The target is an M24 family metallopeptidase from Alphaproteobacteria.

Target sequence: MPGLRRIQRGDLVNIDVSAERDGYYSDTGASFIVPPVMPDVHRLCEDGERAAWEGIRQVRTGQRFSDIGRAIGTFARKNGYSLIRDLASHGVRRSLHEYPEALATWNNPADKRVMREGMVFTIEPFLSLGAWQTVQGGDGWTLYAMPPKPVVQFEHTLVATRQGPVVLALRDGAFAGGGIA

Starting minibinder: MEEEVKVKEITIMIQRDGKFVQIKFESSNDDLDPLIERLEEFLEELREYGKDDRSDEFLEALEEFLESLQ

The predicted pose of the binder on its target:
């Protein structure tokens, strides 16, 4: 294994953590800038978090999952960003193959699936200054954004309720988050 | 009673010039400490690069995030 790359000025660093408590799984992630960066990269990172929350605000029992991707897609288009499409959100369960398996964080009106009370899933849009997908490099460790543009990701695990989203966080554990948004 | 958090996987991606290098760490046991220790190493590296008010603000946000993982 080639050791961890040294972090340098100008890097974007994304950290994604998967954890389990009492048989329940959650994923949490964030992107961070190592200054200095160009102003558009700085703005991308700030807007990446905002884009995730635009989707989170749509989470509610009885709403369609596609409302999430529509909100994120609308935010991205309005602000001149693209969304990576080969990195979808998904359901998170204590058991195998839970619904929903793939949640578009972009506008996908064909997805008619409905959020039910207590469903647990991630929202993890990959917001970019122009990339639409990733391409695997030849060394097994490297991915390229295609086209090669900056990408950020902010990920939360949500529970759908009649009162809106609950960010799945262990209040006395490693994954602290806000309450219902 | 069984409220202990168990970190299972940490993925770190470093992006430079449109290229991502992905490093994945997985726990093969119930012990969380080796994965948290790796994250603390990242915090130390990032603090070395914070020199101005804007850099300090982002390093504080990252530190808060990393601390929330404990």
């Amino acid at each position: 294994m080639p050791g961890l790359r040294r972090i340098q000025r100008g890097d974007l660093v994304n950290i994604d953590v998967s954890a389990e408590r009492d048989g329940y799984y959650s994923d949490t992630g964030a992107s961070f800038i190592v200054p200095p960066v160009m102003p558009d990269v700085h703005r991308l990172c700030e807007d990446g978090e905002r884009a995730a929350w635009e989707g989170i605000r749509q989470v509610r029992t009885g709403q369609r999952f596609s409302d999430i991707g529509r909100a994120i897609g609308t935010f991205a288009r309005k602000n001149g960003y693209s969304l990576i499409r080969d990195l979808a959100s998904h359901g998170v369960r204590r058991s195998l193959h839970e619904y929903p398996e793939a949640l578009a964080t972009w506008n996908n009106p064909a997805d008619k699936r409905v959020m039910r009370e207590g469903m647990v899933f991630t929202i993890e849009p990959f917001l970019s200054l122009g990339a639409w997908q990733t391409v695997q490099g030849g060394d097994g460790w490297t991915l390229y954004a295609m086209p090669p543009k900056p990408v950020v990701q902010f990920e939360h695990t949500l529970v759908a309720t009649r009162q809106g989203p609950v960010v799945l966080a262990l209040r006395d554990g490693a994954f602290a988050g806000g309450g219902i948004a | 009673m069984e409220e202990e958090v168990k970190v299972k996987e940490i993925t770190i991606m470093i992006q430079r010039d449109g290229k991502f290098v992905q490093i994945k760490f997985e726990s093969s046991n119930d012990d969380l400490d080796p994965l948290i220790e790796r994250l603390e190493e990242f915090l130390e590296e990032l603090r070395e690069y914070g020199k101005d008010d804007r850099s300090d603000e982002f390093l504080e946000a990252l530190e808060e995030f990393l601390e929330s993982l404990q």

All structures and outcomes here are computed predictions, untested by experiment.

What is the verdict on K19I: tighter, looser or the same binding? About the same as the start, by prediction. On the binder's second strand, Lys19 rests against target Thr142 and Tyr144. Isoleucine keeps only Tyr144, suggesting that the Thr142 contact is dispensable. We keep the starting design.

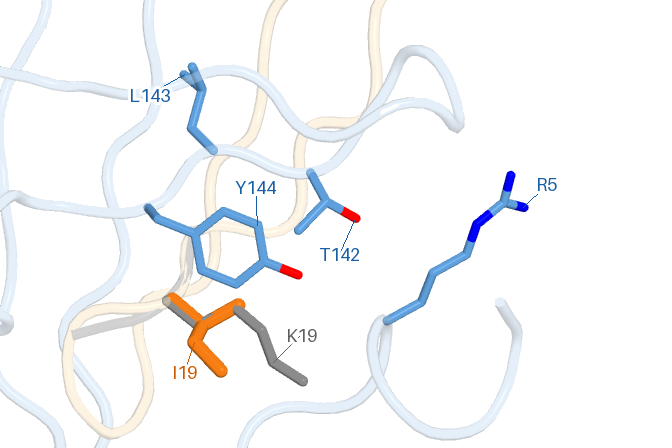
K19I, with the old side chain gray, the new one orange, and target Arg5, Thr142, Leu143 and Tyr144 blue. In every panel, a dashed line is a polar contact in that particular model; the text follows the consensus of the predictions, so the two can differ.

Would E9A, M13A and R16K together help or hurt the interaction? Neither, the prediction says. Both alanines preserve the first strand's backbone hydrogen bonds to target Ser18 and Asn14, which need no particular side chain. Lys16 trades arginine's contacts, including a salt bridge to target Asp11, for a hydrogen bond to the target's Arg9 backbone. The starting design stays.

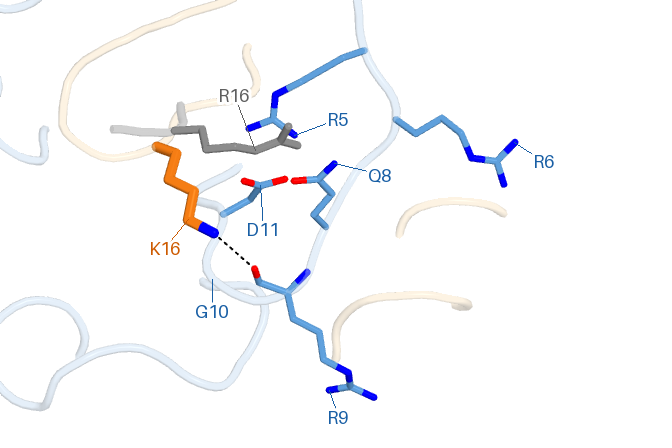
R16K near target Arg5, Gln8, Arg9 and Asp11.

Is binding enhanced by the variant with R16K, F20I and R38L? Yes, predicted binding is enhanced. Lys16 again bonds to target Arg9 and avoids the like charge of target Arg5. Ile20 touches less than phenylalanine did but stays paired with target Leu143. On the first helix, Arg38 only grazed target Leu4, whereas leucine lies against the target's hydrophobic Ile7. The pose also shifts, and no single substitution can take the credit. This becomes the best design so far.

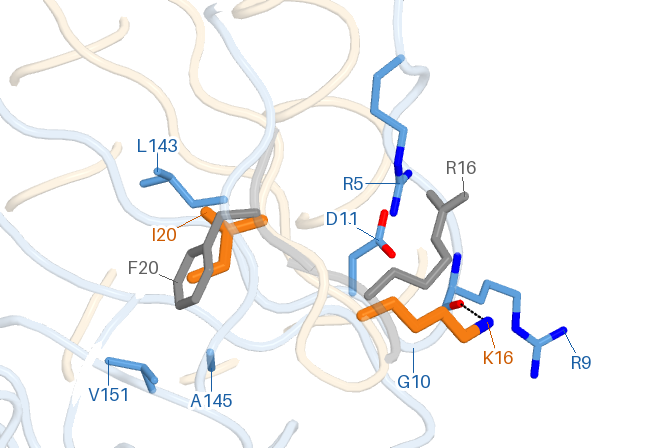
F20I and R16K with target Arg5, Arg9, Asp11, Leu143, Ala145 and Val151.

Can you tell how binding shifts, if at all, with L46F? It is predicted to shift upward. Both side chains reach from the first helix to target Phe32, but an aromatic ring plausibly offers it a broader surface. Binder Glu41 and Phe58 also pick up contacts with target Ile7 and Gly29, respectively. We carry L46F forward.

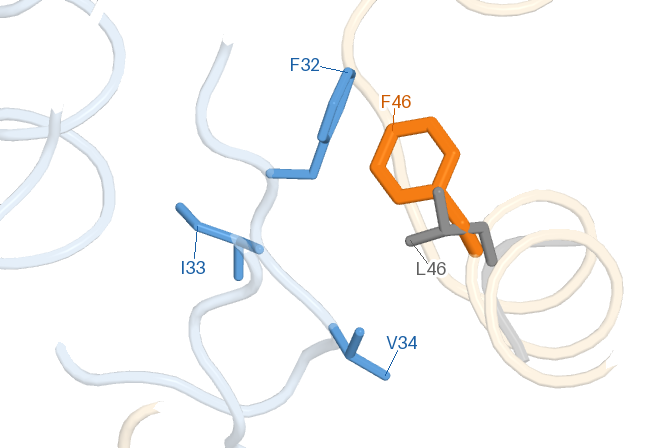
L46F beside target Phe32, Ile33 and Val34.

Should we expect K6D, Q15I and E41Y to boost binding? No, expect essentially no change. Asp6 keeps its backbone pairing with target Glu20 but brings like charges together. Ile15 holds on to target Leu12 while losing Pro150 and the hydrogen bond to Val151. Tyr41 stays against target Ile7 but gives up the salt bridge to Arg6. The contacts do not explain why these losses cost so little. None of these substitutions is kept.

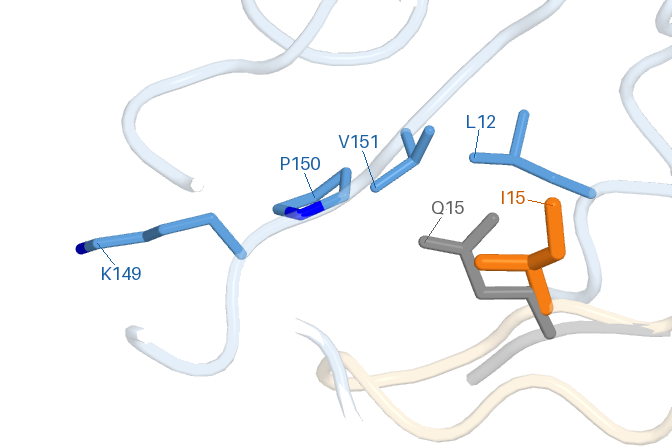
Q15I with target Leu12, Lys149, Pro150 and Val151.

Would M13R, V21N and F58Y hurt how this binder sticks? No, they are actually predicted to help. Arg13 keeps its backbone pairing with target Asn14, adds a hydrogen bond to it and reaches target Phe126. Asn21 remains against target Arg5 and bonds to Thr142. On the second helix, Tyr58 retains most of phenylalanine's packing and bonds to the target's Gly29 backbone. Each new side chain offers polar groups the old one lacked, though their separate effects are unknown. All three join the best design so far.

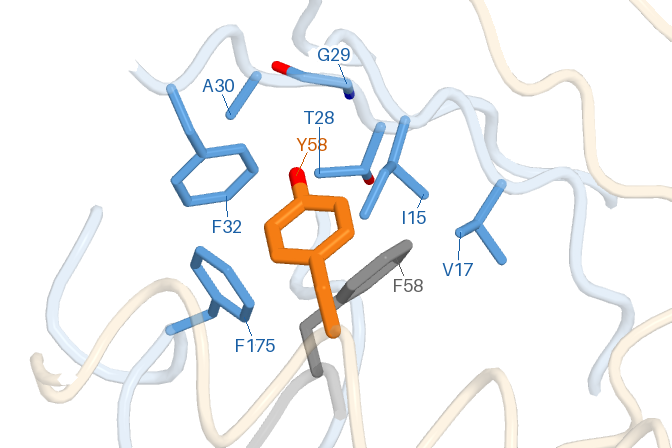
F58Y among target Ile15, Val17, Gly29 and Phe32, with the old binder laid onto the new pose.

Tighter, looser or the same: what is your verdict on I12V? Looser, by prediction. Ile12, on the first strand, leans on target Leu4, while the shorter valine only brushes target Val13 and Asn14. Binder Ile14 and Phe42 lose Leu4 too, so removing one carbon may loosen a shared hydrophobic cluster. Ile12 stays.

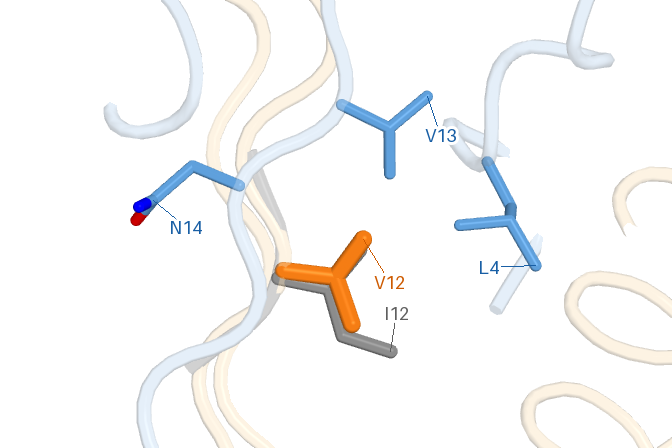
I12V near target Leu4, Val13 and Asn14.

Would F42Y with E57K help or hurt? The pair is predicted to hurt badly. Phe42 nestles among target Leu4, Ile7, Val13 and Ile15. Tyrosine keeps only Leu4 and bonds to the target's Arg5 backbone, perhaps because its hydroxyl suits that greasy patch poorly. Lys57 loses glutamate's hydrogen bonds to the backbone of target Ala174 and Phe175. Either substitution could be responsible, and both are dropped.

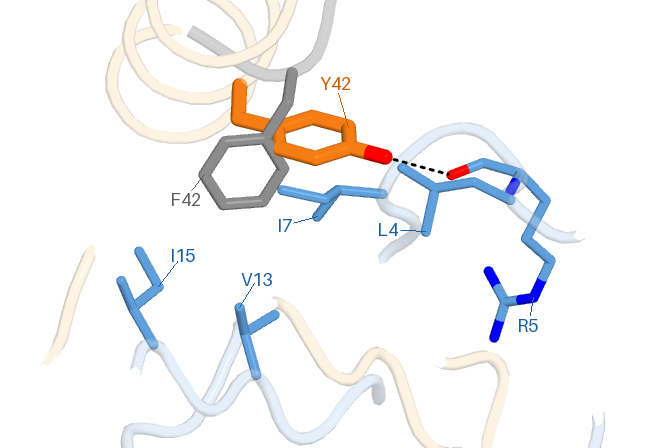
F42Y with target Leu4, Arg5, Ile7, Val13 and Ile15.

Is binding enhanced by K16L with E45F? No, predicted binding is diminished. Leu16 cannot make lysine's hydrogen bond to target Arg9. Phe45 touches target Ile7 and Val34 but forfeits glutamate's salt bridge to Arg6 and hydrogen bond to the Ile7 backbone. This target loop seems to prefer polar partners at these positions, so we keep neither substitution.

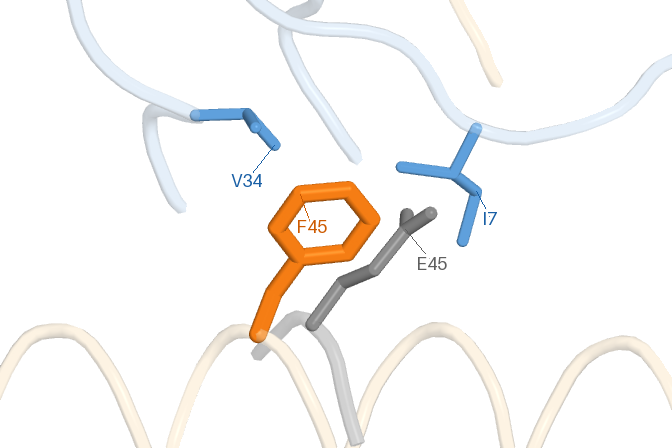
E45F beside target Ile7 and Val34, with the old binder laid onto the new pose.

How does binding shift, if at all, with E3Y, F42V and R54D? It shifts sharply downward in the prediction. Tyr3 keeps the contacts with target Arg21 and Asp22. The small Val42 still reaches target Ile7 and Ile15, but no longer Leu4 or Val13. Asp54 reverses a charge, losing the salt bridge to target Glu49 and any lasting contact. The latter two look the likelier causes, though neither is tested alone. The variant is set aside.

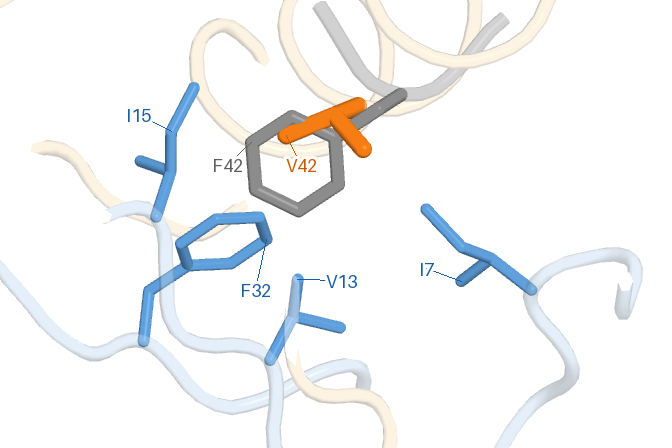
F42V with target Ile7, Val13, Ile15 and Phe32, the old binder overlaid on the new pose.

Should we expect a boost from E57D and Y58H? No, expect a decline. The shorter Asp57 loses hold of target Ala174 and Phe175. His58 gains a hydrogen bond to target Glu49, but of the broad target surface that tyrosine covered, it keeps only Phe32. The new bond apparently cannot repay these combined losses, and the best design so far stands.

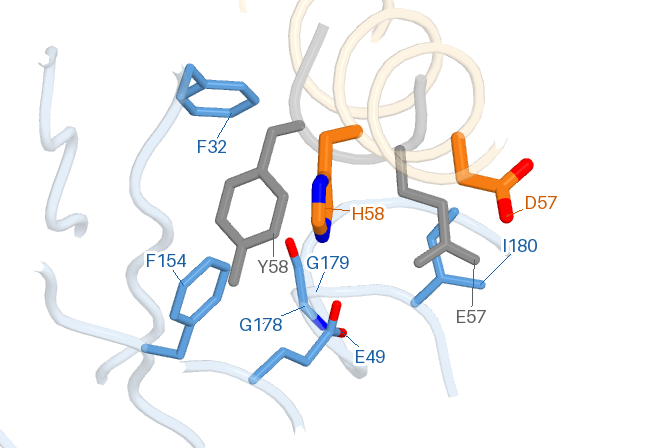
Y58H and E57D with target Phe32, Glu49 and Phe154, the old binder overlaid on the new pose.

Would K19S hurt how the binder sticks? Yes, it is predicted to hurt a great deal. Serine keeps target Tyr144 and loses Thr142, but so did isoleucine, harmlessly, in the starting design. That loss alone therefore explains little. Perhaps a larger side chain supports this strand better, since binder contacts with target Leu4 and Pro150 also disappear. Lys19 stays.

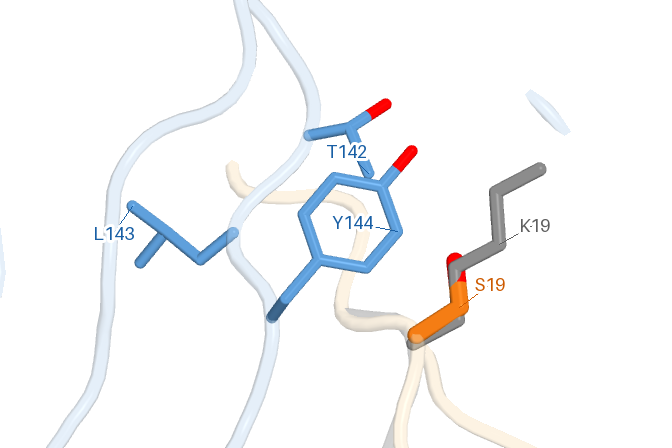
K19S beside target Thr142, Leu143 and Tyr144.

What verdict would you give V5D: tighter, looser or the same? Looser, as modelled. In a binder loop, Val5 touches target Arg21, and aspartate adds a salt bridge to it and a hydrogen bond to the target's Arg171 backbone. Yet the binder repositions, and its Ile12 and Ile14 leave target Leu4, which may outweigh the local gains. We retain Val5.

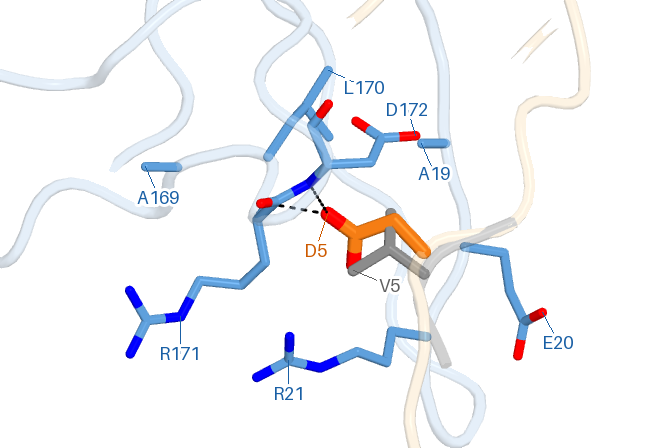
V5D near target Arg21, Leu170 and Arg171.

Would E9F with I20T help or hurt the interaction? Hurt, according to the prediction. Phe9 keeps the backbone pairing with target Ser18 and adds packing there, while Thr20 meets target Leu143 as isoleucine did. These local contacts do not explain the decline, although binder Ile12 and Ile14 again part from target Leu4. Neither substitution is kept.

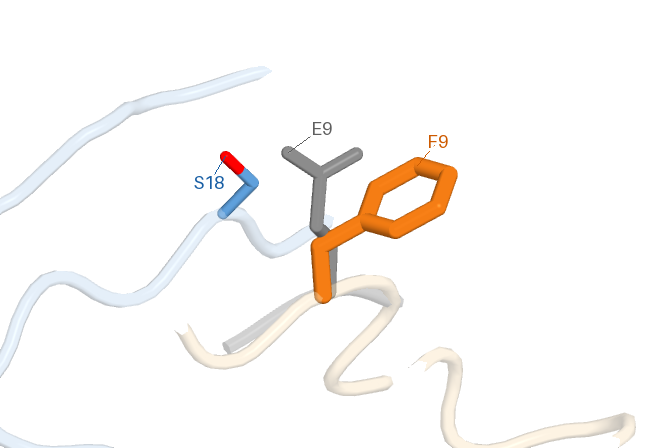
E9F beside target Ser18.

Is binding enhanced by the variant with E45D and G50V? Yes, it is computed to be enhanced. Asp45 preserves glutamate's salt bridge to target Arg6 and hydrogen bond to the Ile7 backbone. In the loop between the binder's helices, Gly50 had no stable contact, whereas valine settles against target Phe32, as does binder Asp52. Better coverage of that ring is a plausible reason, though the substitutions are not separated. Both are kept.

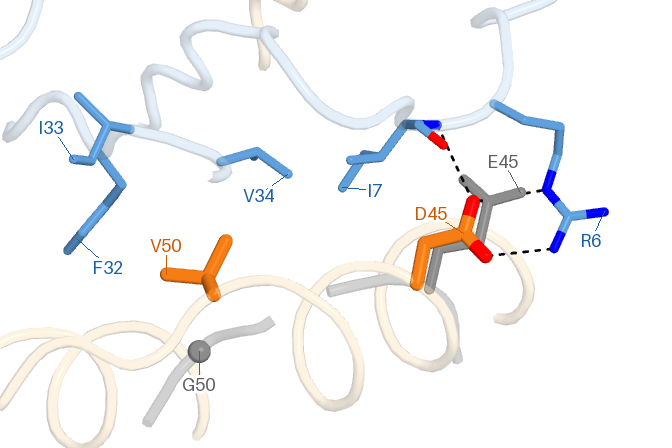
E45D and G50V with target Arg6, Ile7, Phe32, Ile33 and Val34.

This last variant is the best overall, with a confidently modelled interface and far better predicted binding than the start. It carries M13R, R16K, F20I, V21N, R38L, E45D, L46F, G50V and F58Y.

Final sequence: MEEEVKVKEITIRIQKDGKINQIKFESSNDDLDPLIELLEEFLEDFREYVKDDRSDEYLEALEEFLESLQ

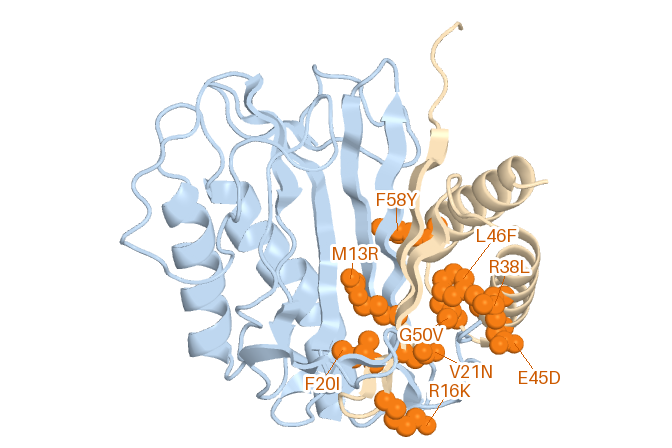
The final complex, with the target pale blue, the binder pale orange and the substituted side chains as orange spheres.

So what does this target want from a binder? The predictions favor backbone pairing along two strands, one following target Leu12 to Glu20 and the other meeting target Trp141 and Leu143. Around these they favor hydrophobic cover: binder Phe42 and Phe46 over target Ile7, Val13 and Ile15, and binder Phe46, Val50 and Tyr58 around target Phe32. Binder Ile12 should reach target Leu4, a contact missing from every variant predicted to be weaker.

The favored design also matches charges, with binder Lys16 at target Asp11, an acid at binder position 45 facing target Arg6, and binder Arg54 at target Glu49, while binder Glu57 reaches the target's backbone.

The predictions argue against valine at binder position 12, serine at 19 and aspartate at 5. Less directly, since those substitutions come in groups, they discourage shrinking Phe42 or Tyr58, adding a hydroxyl to Phe42, shortening Glu57, or removing the charges at binder positions 16, 45 and 54.